# Editing an antibody against a thioesterase domain

A phenylalanine ring lies among the β-strands that form this site on an acyl-CoA thioesterase domain-containing protein from Henriciella sp. The binder is an antibody Fv. All structures and outcomes here are computed, not measured in a laboratory.

Target: MTKDAGLTDSLPDLQIKAPGDAVAKLPEGADESVLSALIIRAMQAHADSLAEARQARTVSVSLDMTGKPFAGGEVSLRSKVDRQTRTIIFMGGELCVQGDVIQKATAIFRLTEAG

Starting antibody: VH: QVQLQESGPGLVKPSETLSLTCTVSGGSILEFGYFLGWIRQPPGKGLEWIGSIFIDGFAYYNPSLKSRVTISVDTSKNQFSLKMNSMTAADTAVYYCARVRFGFPFESGLGFGLTIDYWGQGTLVTVSS VL: QSALTQPPSVSGAPGQRVAISCTGSSAFIGDNIPLHWYQQLPRTAPKLLIYGNDKRPSGVPDRFSGSQSGTSASLVITGLQPEDEADYFCQSEDSGDLYIVFGTGTKVTVL

The predicted pose of the binder on its target:
């Protein structure tokens, strides 16, 4: 099986403003899969900022769409640590387009030693 | 609708290994936000957490029992198991399997914490010659 | 040596108010460590009674209430009923990781 230049090469650039605060520009015609990829990447970046010398490995992600319509434009991605211990991070996230919350997420990351 | 049921021997000889299995029905052990746990209660005494396991195979154990306890999960059978080595009379207890909720909904700080929302019926394990 | 200590027993007449304390070190009870309560009726598995210090699951009567301040928590039963005769356990977790800790248990007797 050859490596694929897949969907991640076509995703909008994610601008990290601070841990848990990111923005991107959503292209016209982008669908829900683009939103899901953006919020997952934003939460991963937030978890990585907390892992220091370790790695934050995704264990589980839950995504909910609000059903609100959206179009291209600026996307705001915010995430918040609900719980962090020595071994695990629970994180919530929201994706907003033009003031509307379009998607909510919860993610669980395992903190592991760098391999 | 979620139900947990312990299965295994009710009698174990001293020094032998206890092996219990918990079968989950009415829901998946892969459900987001849950650990799977074992708790015991000696007759007439209090509750003691033995350990919990998350679906990624990472287990947390009561430090006082850690040296002789192993918890494992079998996702294909919707089951999880307890093994406890070197049983003694002091290990005679009712053993409960349990589902442990954590970390949601999104709220400031600790949300719900670690709570046990479903318990099995419990199975009495007696350690005797 | 128990991490969470409760009185062994409390009693009251029907209609009275009883309170059960749960005390421990700051490693187990504090403003950022949620505390829960379980009711165990005779010969049954425990059931969740109060979670997150003061919240009731659906189906739990409002005569049960919980509170937490400092390194102490309390379960209060008002309007005590004969069916409230049970063992009650507080439960928390280790502030460092996901270890579950139960209190020593309190038997409530209805006179």
């Amino acid at each position: 099986m050859t490596k694929d230049a897949g969907l991640t090469d076509s995703l909008p650039d994610l601008q990290i403003k601070a841990p848990g605060d990111a923005v991107a520009k959503l292209p016209e015609g982008a669908d829900e899969s683009v939103l899901s990829a953006l919020i997952i990447r934003a939460m991963q970046a937030h978890a990585d900022s907390l892992a220091e010398a370790r790695q934050a490995r995704t264990v589980s992600v839950s995504l909910d769409m609000t059903g609100k319509p959206f179009a291209g434009g600026e996307v705001s991605l915010r995430s918040k640590v609900d719980r962090q211990t020595r071994t695990i991070i629970f994180m919530g996230g929201e994706l907003c387009v033009q003031g509307d919350v379009i998607q909510k997420a919860t993610a669980i990351f395992r903190l592991t030693e760098a391999g | 609708q979620v139900q947990l049921q312990e299965s295994g021997p009710g009698l174990v000889k001293p020094s032998e290994t206890l092996s219990l299995t918990c079968t989950v029905s009415g829901g998946s052990i892969l459900e987001f936000g849950y650990f799977l746990g074992w708790i015991r209660q000696p007759p007439g005494k209090g509750l003691e957490w033995i350990g919990s396991i998350f679906i990624d195979g990472f287990a947390y154990y009561n430090p006082s029992l850690k040296s002789r306890v192993t918890i494992s999960v079998d996702t294909s059978k919707n089951q999880f198991s307890l093994k406890m080595n070197s049983m003694t009379a002091a290990d005679t207890a009712v053993y409960y399997c349990a589902r442990v909720r954590f970390g949601f909904p999104f709220e400031s700080g600790l949300g719900f914490g670690l709570t046990i929302d479903y318990w099995g019926q419990g199975t009495l394990v007696t350690v005797s010659s | 040596q128990s991490a969470l200590t409760q009185p062994p027993s409390v009693s009251g007449a029907p209609g009275q108010r009883v309170a059960i304390s749960c005390t421990g070190s700051s490693a187990f009870i504090g403003d950022n460590i949620p505390l829960h309560w379980y009711q165990q009726l005779p010969r049954t598995a425990p059931k969740l009674l109060i979670y997150g210090n003061d919240k009731r699951p659906s189906g739990v009567p409002d005569r049960f209430s919980g509170s937490q301040s400092g390194t102490s928590a309390s379960l209060v039963i008002t309007g005590l009923q004969p069916e409230d005769e049970a063992d009650y356990f507080c439960q928390s977790e280790d502030s460092g990781d996901l270890y579950i800790v139960f209190g020593t248990g309190t038997k409530v007797t209805v006179l």

Numbering runs sequentially along each chain. Each mutant is compared with the parent, the best design so far.

## Heavy-chain p.Phe32Ser + p.Phe35Ile

Problem: What happens when CDR-H1 gives up two rings?

Solution: The mutant ranks far worse. Phe32 lay across target Ser60, Val61, Ser62, Thr106 and Ile108, and Phe35 met target Phe90. Neither replacement holds a contact and the pose shifts, suggesting that these side chains are too short.

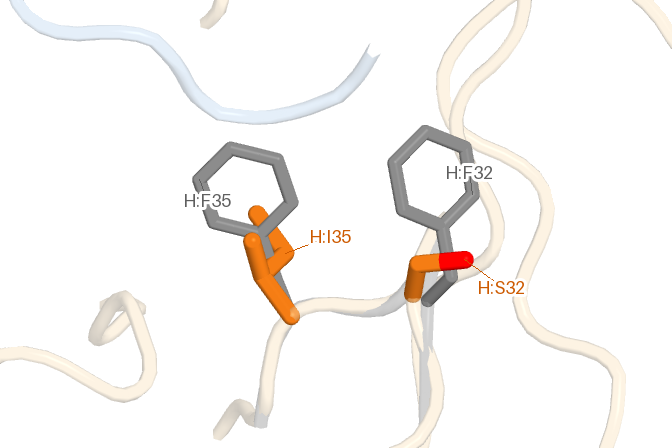
Heavy-chain p.Phe32Ser + p.Phe35Ile, with old side chains gray, new ones orange and no target residue (blue in these close-ups) near enough to draw. Throughout, dashed lines are the polar contacts of just the one model drawn; only those that persist from model to model count as bonds in the text.

## Heavy-chain p.Tyr60Asn + p.Gly103Phe + p.Phe106Asp

Problem: How does redistributing rings in CDR-H2 and CDR-H3 fare?

Solution: The modelled interaction gets weaker. Unlike glycine, Phe103 reaches target Phe90. However, Asn60 loses the tyrosine's hydrogen bonds to target Thr87 and Arg110, and Asp106 leaves target Gly92. The losses apparently outweigh the gain.

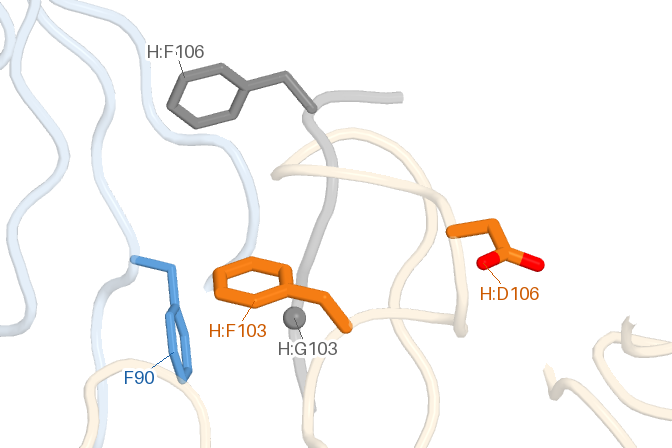
Heavy-chain p.Gly103Phe + p.Phe106Asp with target Phe90.

## Heavy-chain p.Phe58Arg + p.Phe106Asn

Problem: What do polar replacements do at these CDR-H2 and CDR-H3 positions?

Solution: A much weaker binder is expected. No reliable pose emerges, so explanations are tentative. Arg58 would put positive charge where Phe58 rested against target Thr87 and Arg110, while Asn106 removes the ring covering target Gly92.

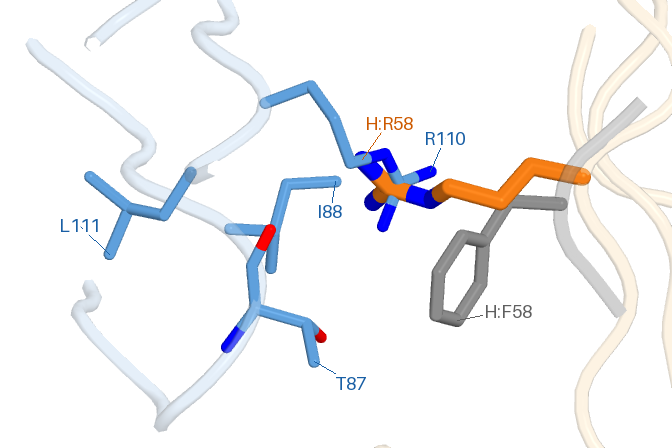
Heavy-chain p.Phe58Arg, superposed on the parent's pose, with target Thr87, Ile88, Arg110 and Leu111.

## Heavy-chain p.Phe102Val + light-chain p.Ile33Asn

Problem: What follows a smaller CDR-H3 residue and a polar one in CDR-L1?

Solution: This mutant ranks better and becomes the parent. Val102 still touches target Phe90, and light-chain position 33 stays off the target. Heavy-chain Phe112 now reaches Phe90, while Phe106 gains target Gly93 and a backbone hydrogen bond to target Asp82. Valine may let the loop settle, though neither edit is tested alone.

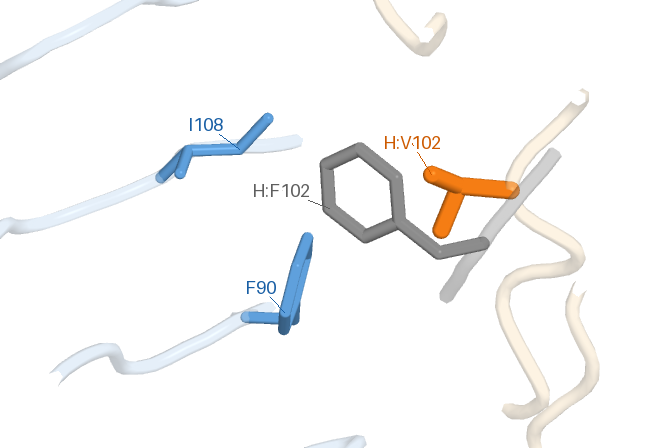
Heavy-chain p.Phe102Val with target Phe90 and Ile108.

## Heavy-chain p.Phe58Tyr + p.Leu110Gln

Problem: How does added polarity in CDR-H2 and CDR-H3 compare?

Solution: The modelled interaction gets stronger, and both edits carry forward. Tyr58 keeps the ring against target Thr87 and Arg110, and heavy-chain position 110 makes no lasting contact before or after. These unchanged contacts do not explain the gain.

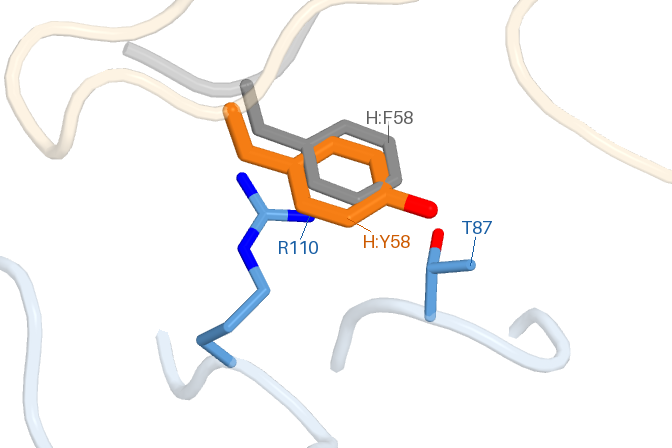
Heavy-chain p.Phe58Tyr with target Thr87 and Arg110.

## Heavy-chain p.Phe54Met + p.Asp56Leu

Problem: What do two aliphatic side chains do in CDR-H2?

Solution: The design ranks far worse. Met54 trades target Val59 and Ile108 for Ile88. Leu56 loses the aspartate's Val59 contact and its salt bridge to target Arg110, and heavy-chain Tyr60 also releases that arginine. Leaving this charge without partners is plausibly costly.

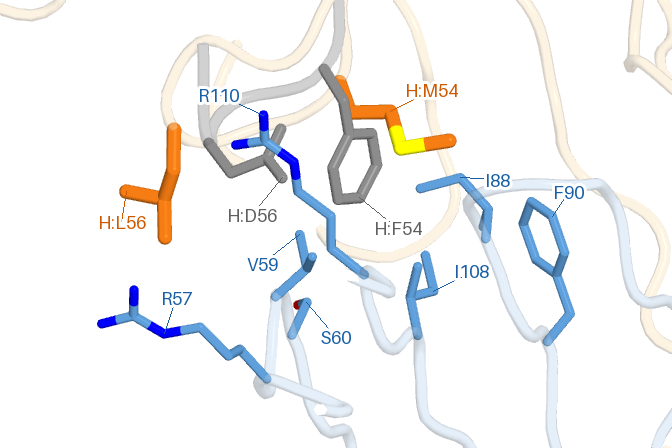
Heavy-chain p.Phe54Met + p.Asp56Leu with target residues including Val59, Ile88, Ile108 and Arg110.

## Heavy-chain p.Phe35Leu + p.Asp56Glu + p.Tyr58Asn

Problem: How do these CDR-H1 and CDR-H2 edits fare together?

Solution: Predicted binding is much weaker. The pose changes, although Glu56 retains the salt bridge to target Arg110. Leu35 misses target Phe90, and Asn58 only grazes target Thr87. Keeping the charge seems insufficient when the neighbouring ring contacts go.

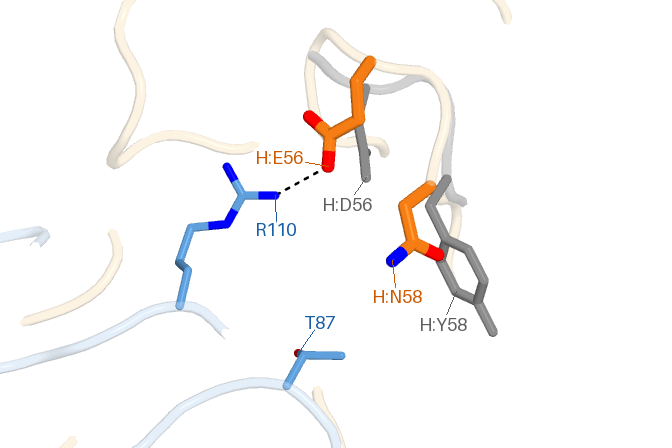
Heavy-chain p.Asp56Glu + p.Tyr58Asn with target Thr87 and Arg110.

## Heavy-chain p.Tyr60Leu + light-chain p.Leu98Tyr

Problem: What if CDR-H2 and CDR-L3 exchange tyrosine and leucine?

Solution: The exchange ranks far worse. Leu60 cannot hydrogen-bond through its side chain to target Thr87 or Arg110. Light-chain Leu98 nestled against target Thr85, Ile88 and Phe90, whereas tyrosine meets Arg83 in a shifted pose, perhaps because it fits that patch poorly.

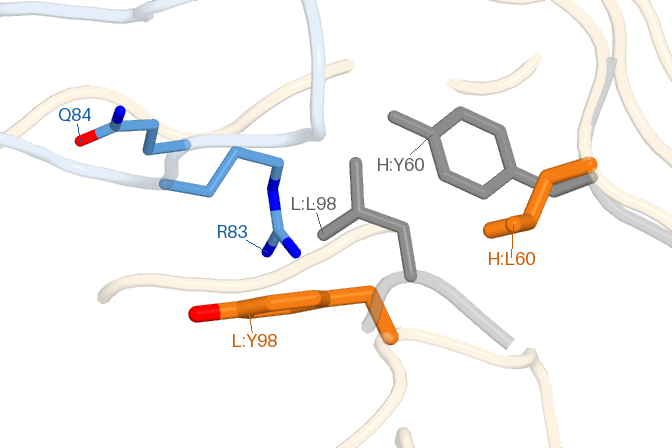
Heavy-chain p.Tyr60Leu + light-chain p.Leu98Tyr with target Arg83 and Gln84.

## Heavy-chain p.Phe112Tyr + light-chain p.Asp94Tyr + p.Leu98Ala

Problem: What comes of editing both CDR3 loops this way?

Solution: The modelled interaction gets much weaker. Tyr112 gives up target Arg83 and Phe90, merely brushing Asp82. Light-chain Tyr94 loses the backbone hydrogen bond to Arg83, and Ala98 scarcely reaches target Thr85. With both a larger and a smaller replacement losing its contacts, leucine looks well sized for position 98.

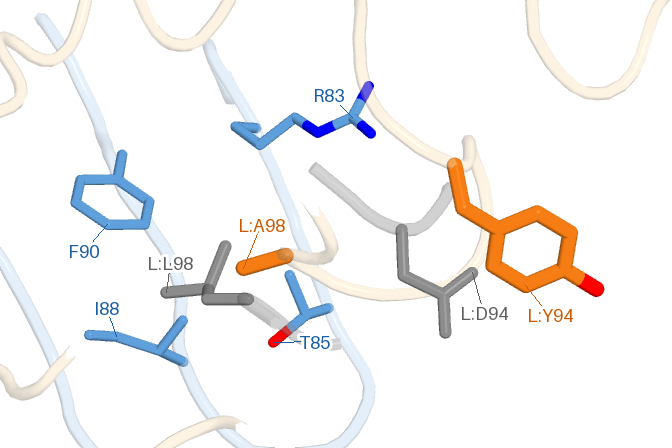
Light-chain p.Asp94Tyr + p.Leu98Ala with target Arg83, Thr85, Ile88 and Phe90.

## Heavy-chain p.Phe104Tyr + p.Phe112Ile + light-chain p.Gly96Gln

Problem: How does replacing two CDR-H3 phenylalanines and a CDR-L3 glycine turn out?

Solution: This mutant is expected to be a far weaker binder. Phe104 covered target Phe90, Thr106 and Ile108, but tyrosine only skims Asp82; its hydroxyl may suit that largely nonpolar patch poorly. Ile112 loses target Arg83 and Phe90. A new backbone hydrogen bond from light-chain Gln96 to target Arg86 evidently cannot compensate.

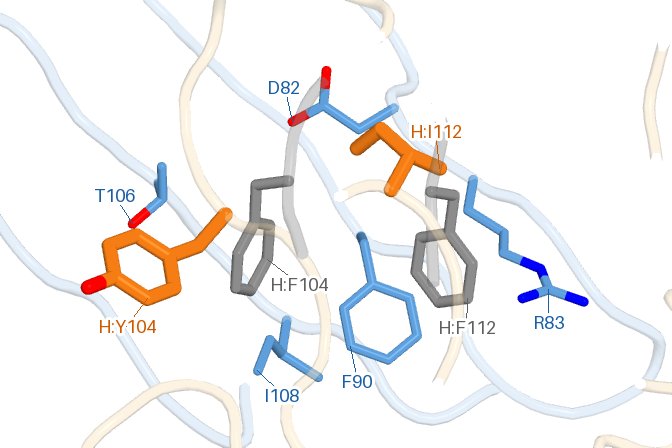
Heavy-chain p.Phe104Tyr + p.Phe112Ile with target Asp82, Arg83, Phe90, Thr106 and Ile108.

## Heavy-chain p.Phe54Leu + p.Val100Ile + light-chain p.Phe28Asn

Problem: What results from these edits in CDR-H2, CDR-H3 and CDR-L1?

Solution: The mutant ranks better and is the new parent. Leu54 keeps target Val59, which methionine lost, but releases Ile108. The other edited positions stay off the target, while heavy-chain Glu107 gains target Thr106. A ring seems unnecessary at position 54, though the source of the improvement is unclear.

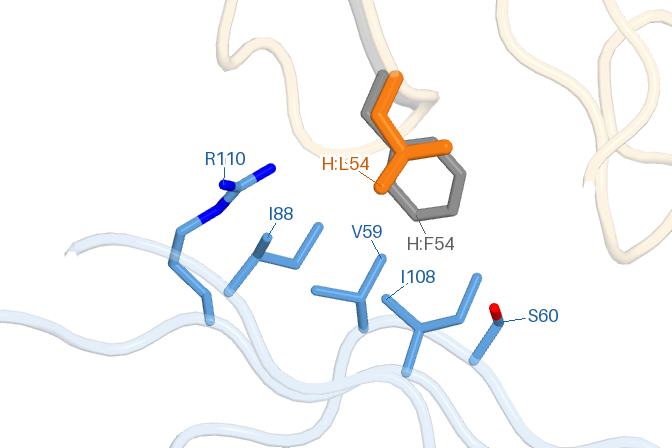
Heavy-chain p.Phe54Leu with target Val59, Ser60, Ile88, Ile108 and Arg110.

## Heavy-chain p.Phe112Val + light-chain p.Asp97Tyr

Problem: What if CDR-H3 loses a ring and CDR-L3 gains one?

Solution: A much weaker interaction is predicted. Val112 reaches neither target Arg83 nor Phe90, and light-chain positions 94 and 97 lose their backbone hydrogen bonds to Arg83. Tyrosine, isoleucine and valine all forfeit Phe112's contacts, suggesting a need for a plain ring, although each comes with other edits.

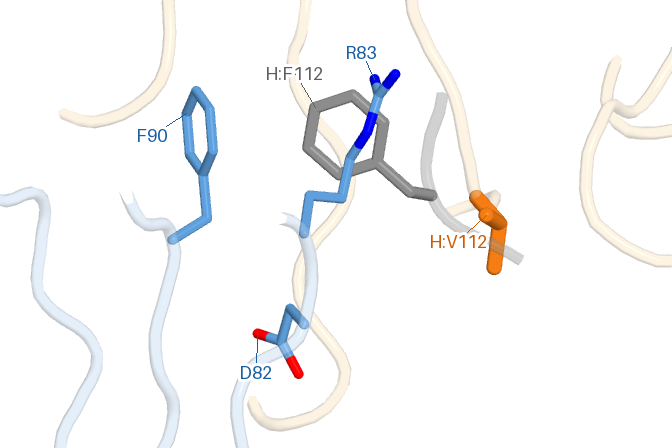
Heavy-chain p.Phe112Val with target Asp82, Arg83 and Phe90.

## Heavy-chain p.Phe32His + p.Ile55Leu

Problem: How do a polar ring in CDR-H1 and an isomer swap in CDR-H2 compare?

Solution: The ranking is about the same, so the parent stays. His32 preserves most of the phenylalanine's packing and hydrogen-bonds to target Ser60 and Thr106. Leu55 meets target Val59 more fully, but heavy-chain Phe106 loses its bond to target Asp82. Given serine's earlier result, ring shape probably matters at position 32.

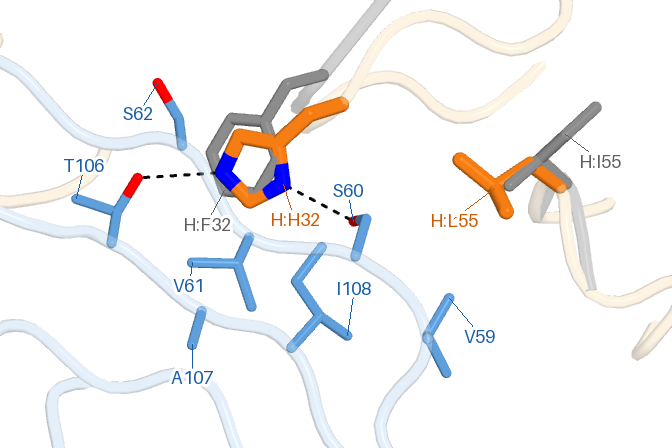
Heavy-chain p.Phe32His + p.Ile55Leu with target residues including Val59, Ser60, Thr106 and Ile108.

## Heavy-chain p.Val102Ile + light-chain p.Ser95Gln

Problem: What does lengthening a side chain in each CDR3 do?

Solution: Predicted binding is essentially unchanged, and neither edit is kept. Ile102 touches target Phe90 as valine did. Gln95 retains serine's hydrogen bond to target Arg83, presumably because it uses the backbone. Light-chain Asp94 loses its own Arg83 bond, while heavy-chain Asp56 gains a salt bridge to target Arg57.

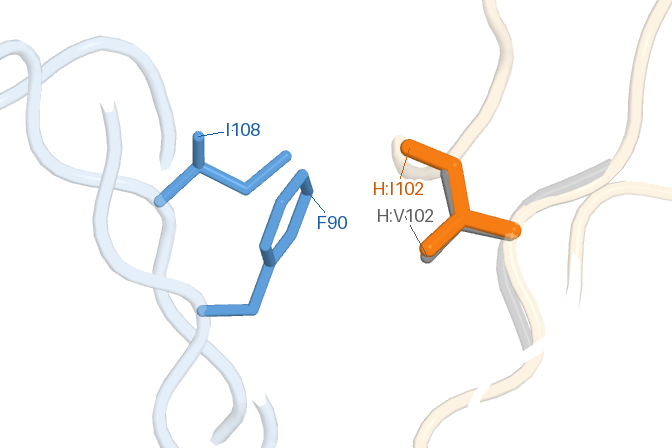
Heavy-chain p.Val102Ile with target Phe90 and Ile108.

## What this target wants

The best design carries heavy-chain p.Phe54Leu + p.Phe58Tyr + p.Val100Ile + p.Phe102Val + p.Leu110Gln and light-chain p.Phe28Asn + p.Ile33Asn. It ranks far better than the start, with a confidently predicted interface.

Final antibody: VH: QVQLQESGPGLVKPSETLSLTCTVSGGSILEFGYFLGWIRQPPGKGLEWIGSILIDGYAYYNPSLKSRVTISVDTSKNQFSLKMNSMTAADTAVYYCARIRVGFPFESGQGFGLTIDYWGQGTLVTVSS VL: QSALTQPPSVSGAPGQRVAISCTGSSANIGDNNPLHWYQQLPRTAPKLLIYGNDKRPSGVPDRFSGSQSGTSASLVITGLQPEDEADYFCQSEDSGDLYIVFGTGTKVTVL

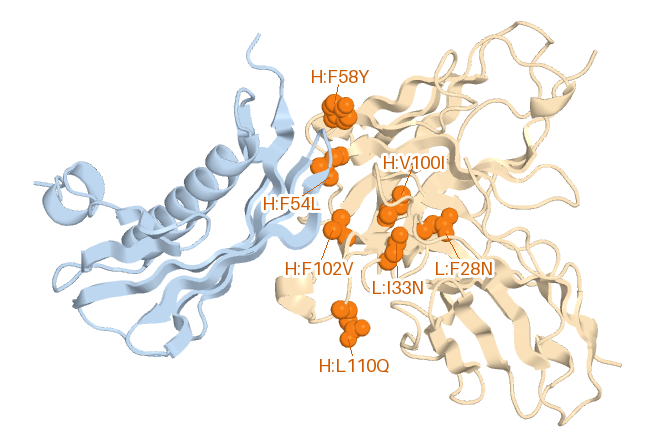
The final complex, with the target pale blue, the binder pale orange and side chains differing from the start as orange spheres.

The predictions favor surrounding target Phe90 with nonpolar side chains: phenylalanine at heavy-chain 35, 104 and 112, valine or isoleucine at heavy-chain 102, and leucine at light-chain 98. They also favor flat rings over the strands, with heavy-chain Phe32 or His32 near target Ser60 and Phe106 over target Gly92 and Gly93. Heavy-chain Leu54 suffices against target Val59.

Target Arg110 appears best served by heavy-chain Asp56 for charge, Tyr58 for packing and Tyr60 for hydrogen bonding. Target Arg83 takes backbone hydrogen bonds from light-chain Asp94, Ser95 and Asp97.

The predictions discourage removing the rings at heavy-chain 32, 35, 58, 60, 106 and 112, adding hydroxyls at heavy-chain 104 or 112, and placing tyrosine at light-chain 94, 97 or 98. Because every mutant combines edits, each preference remains an inference.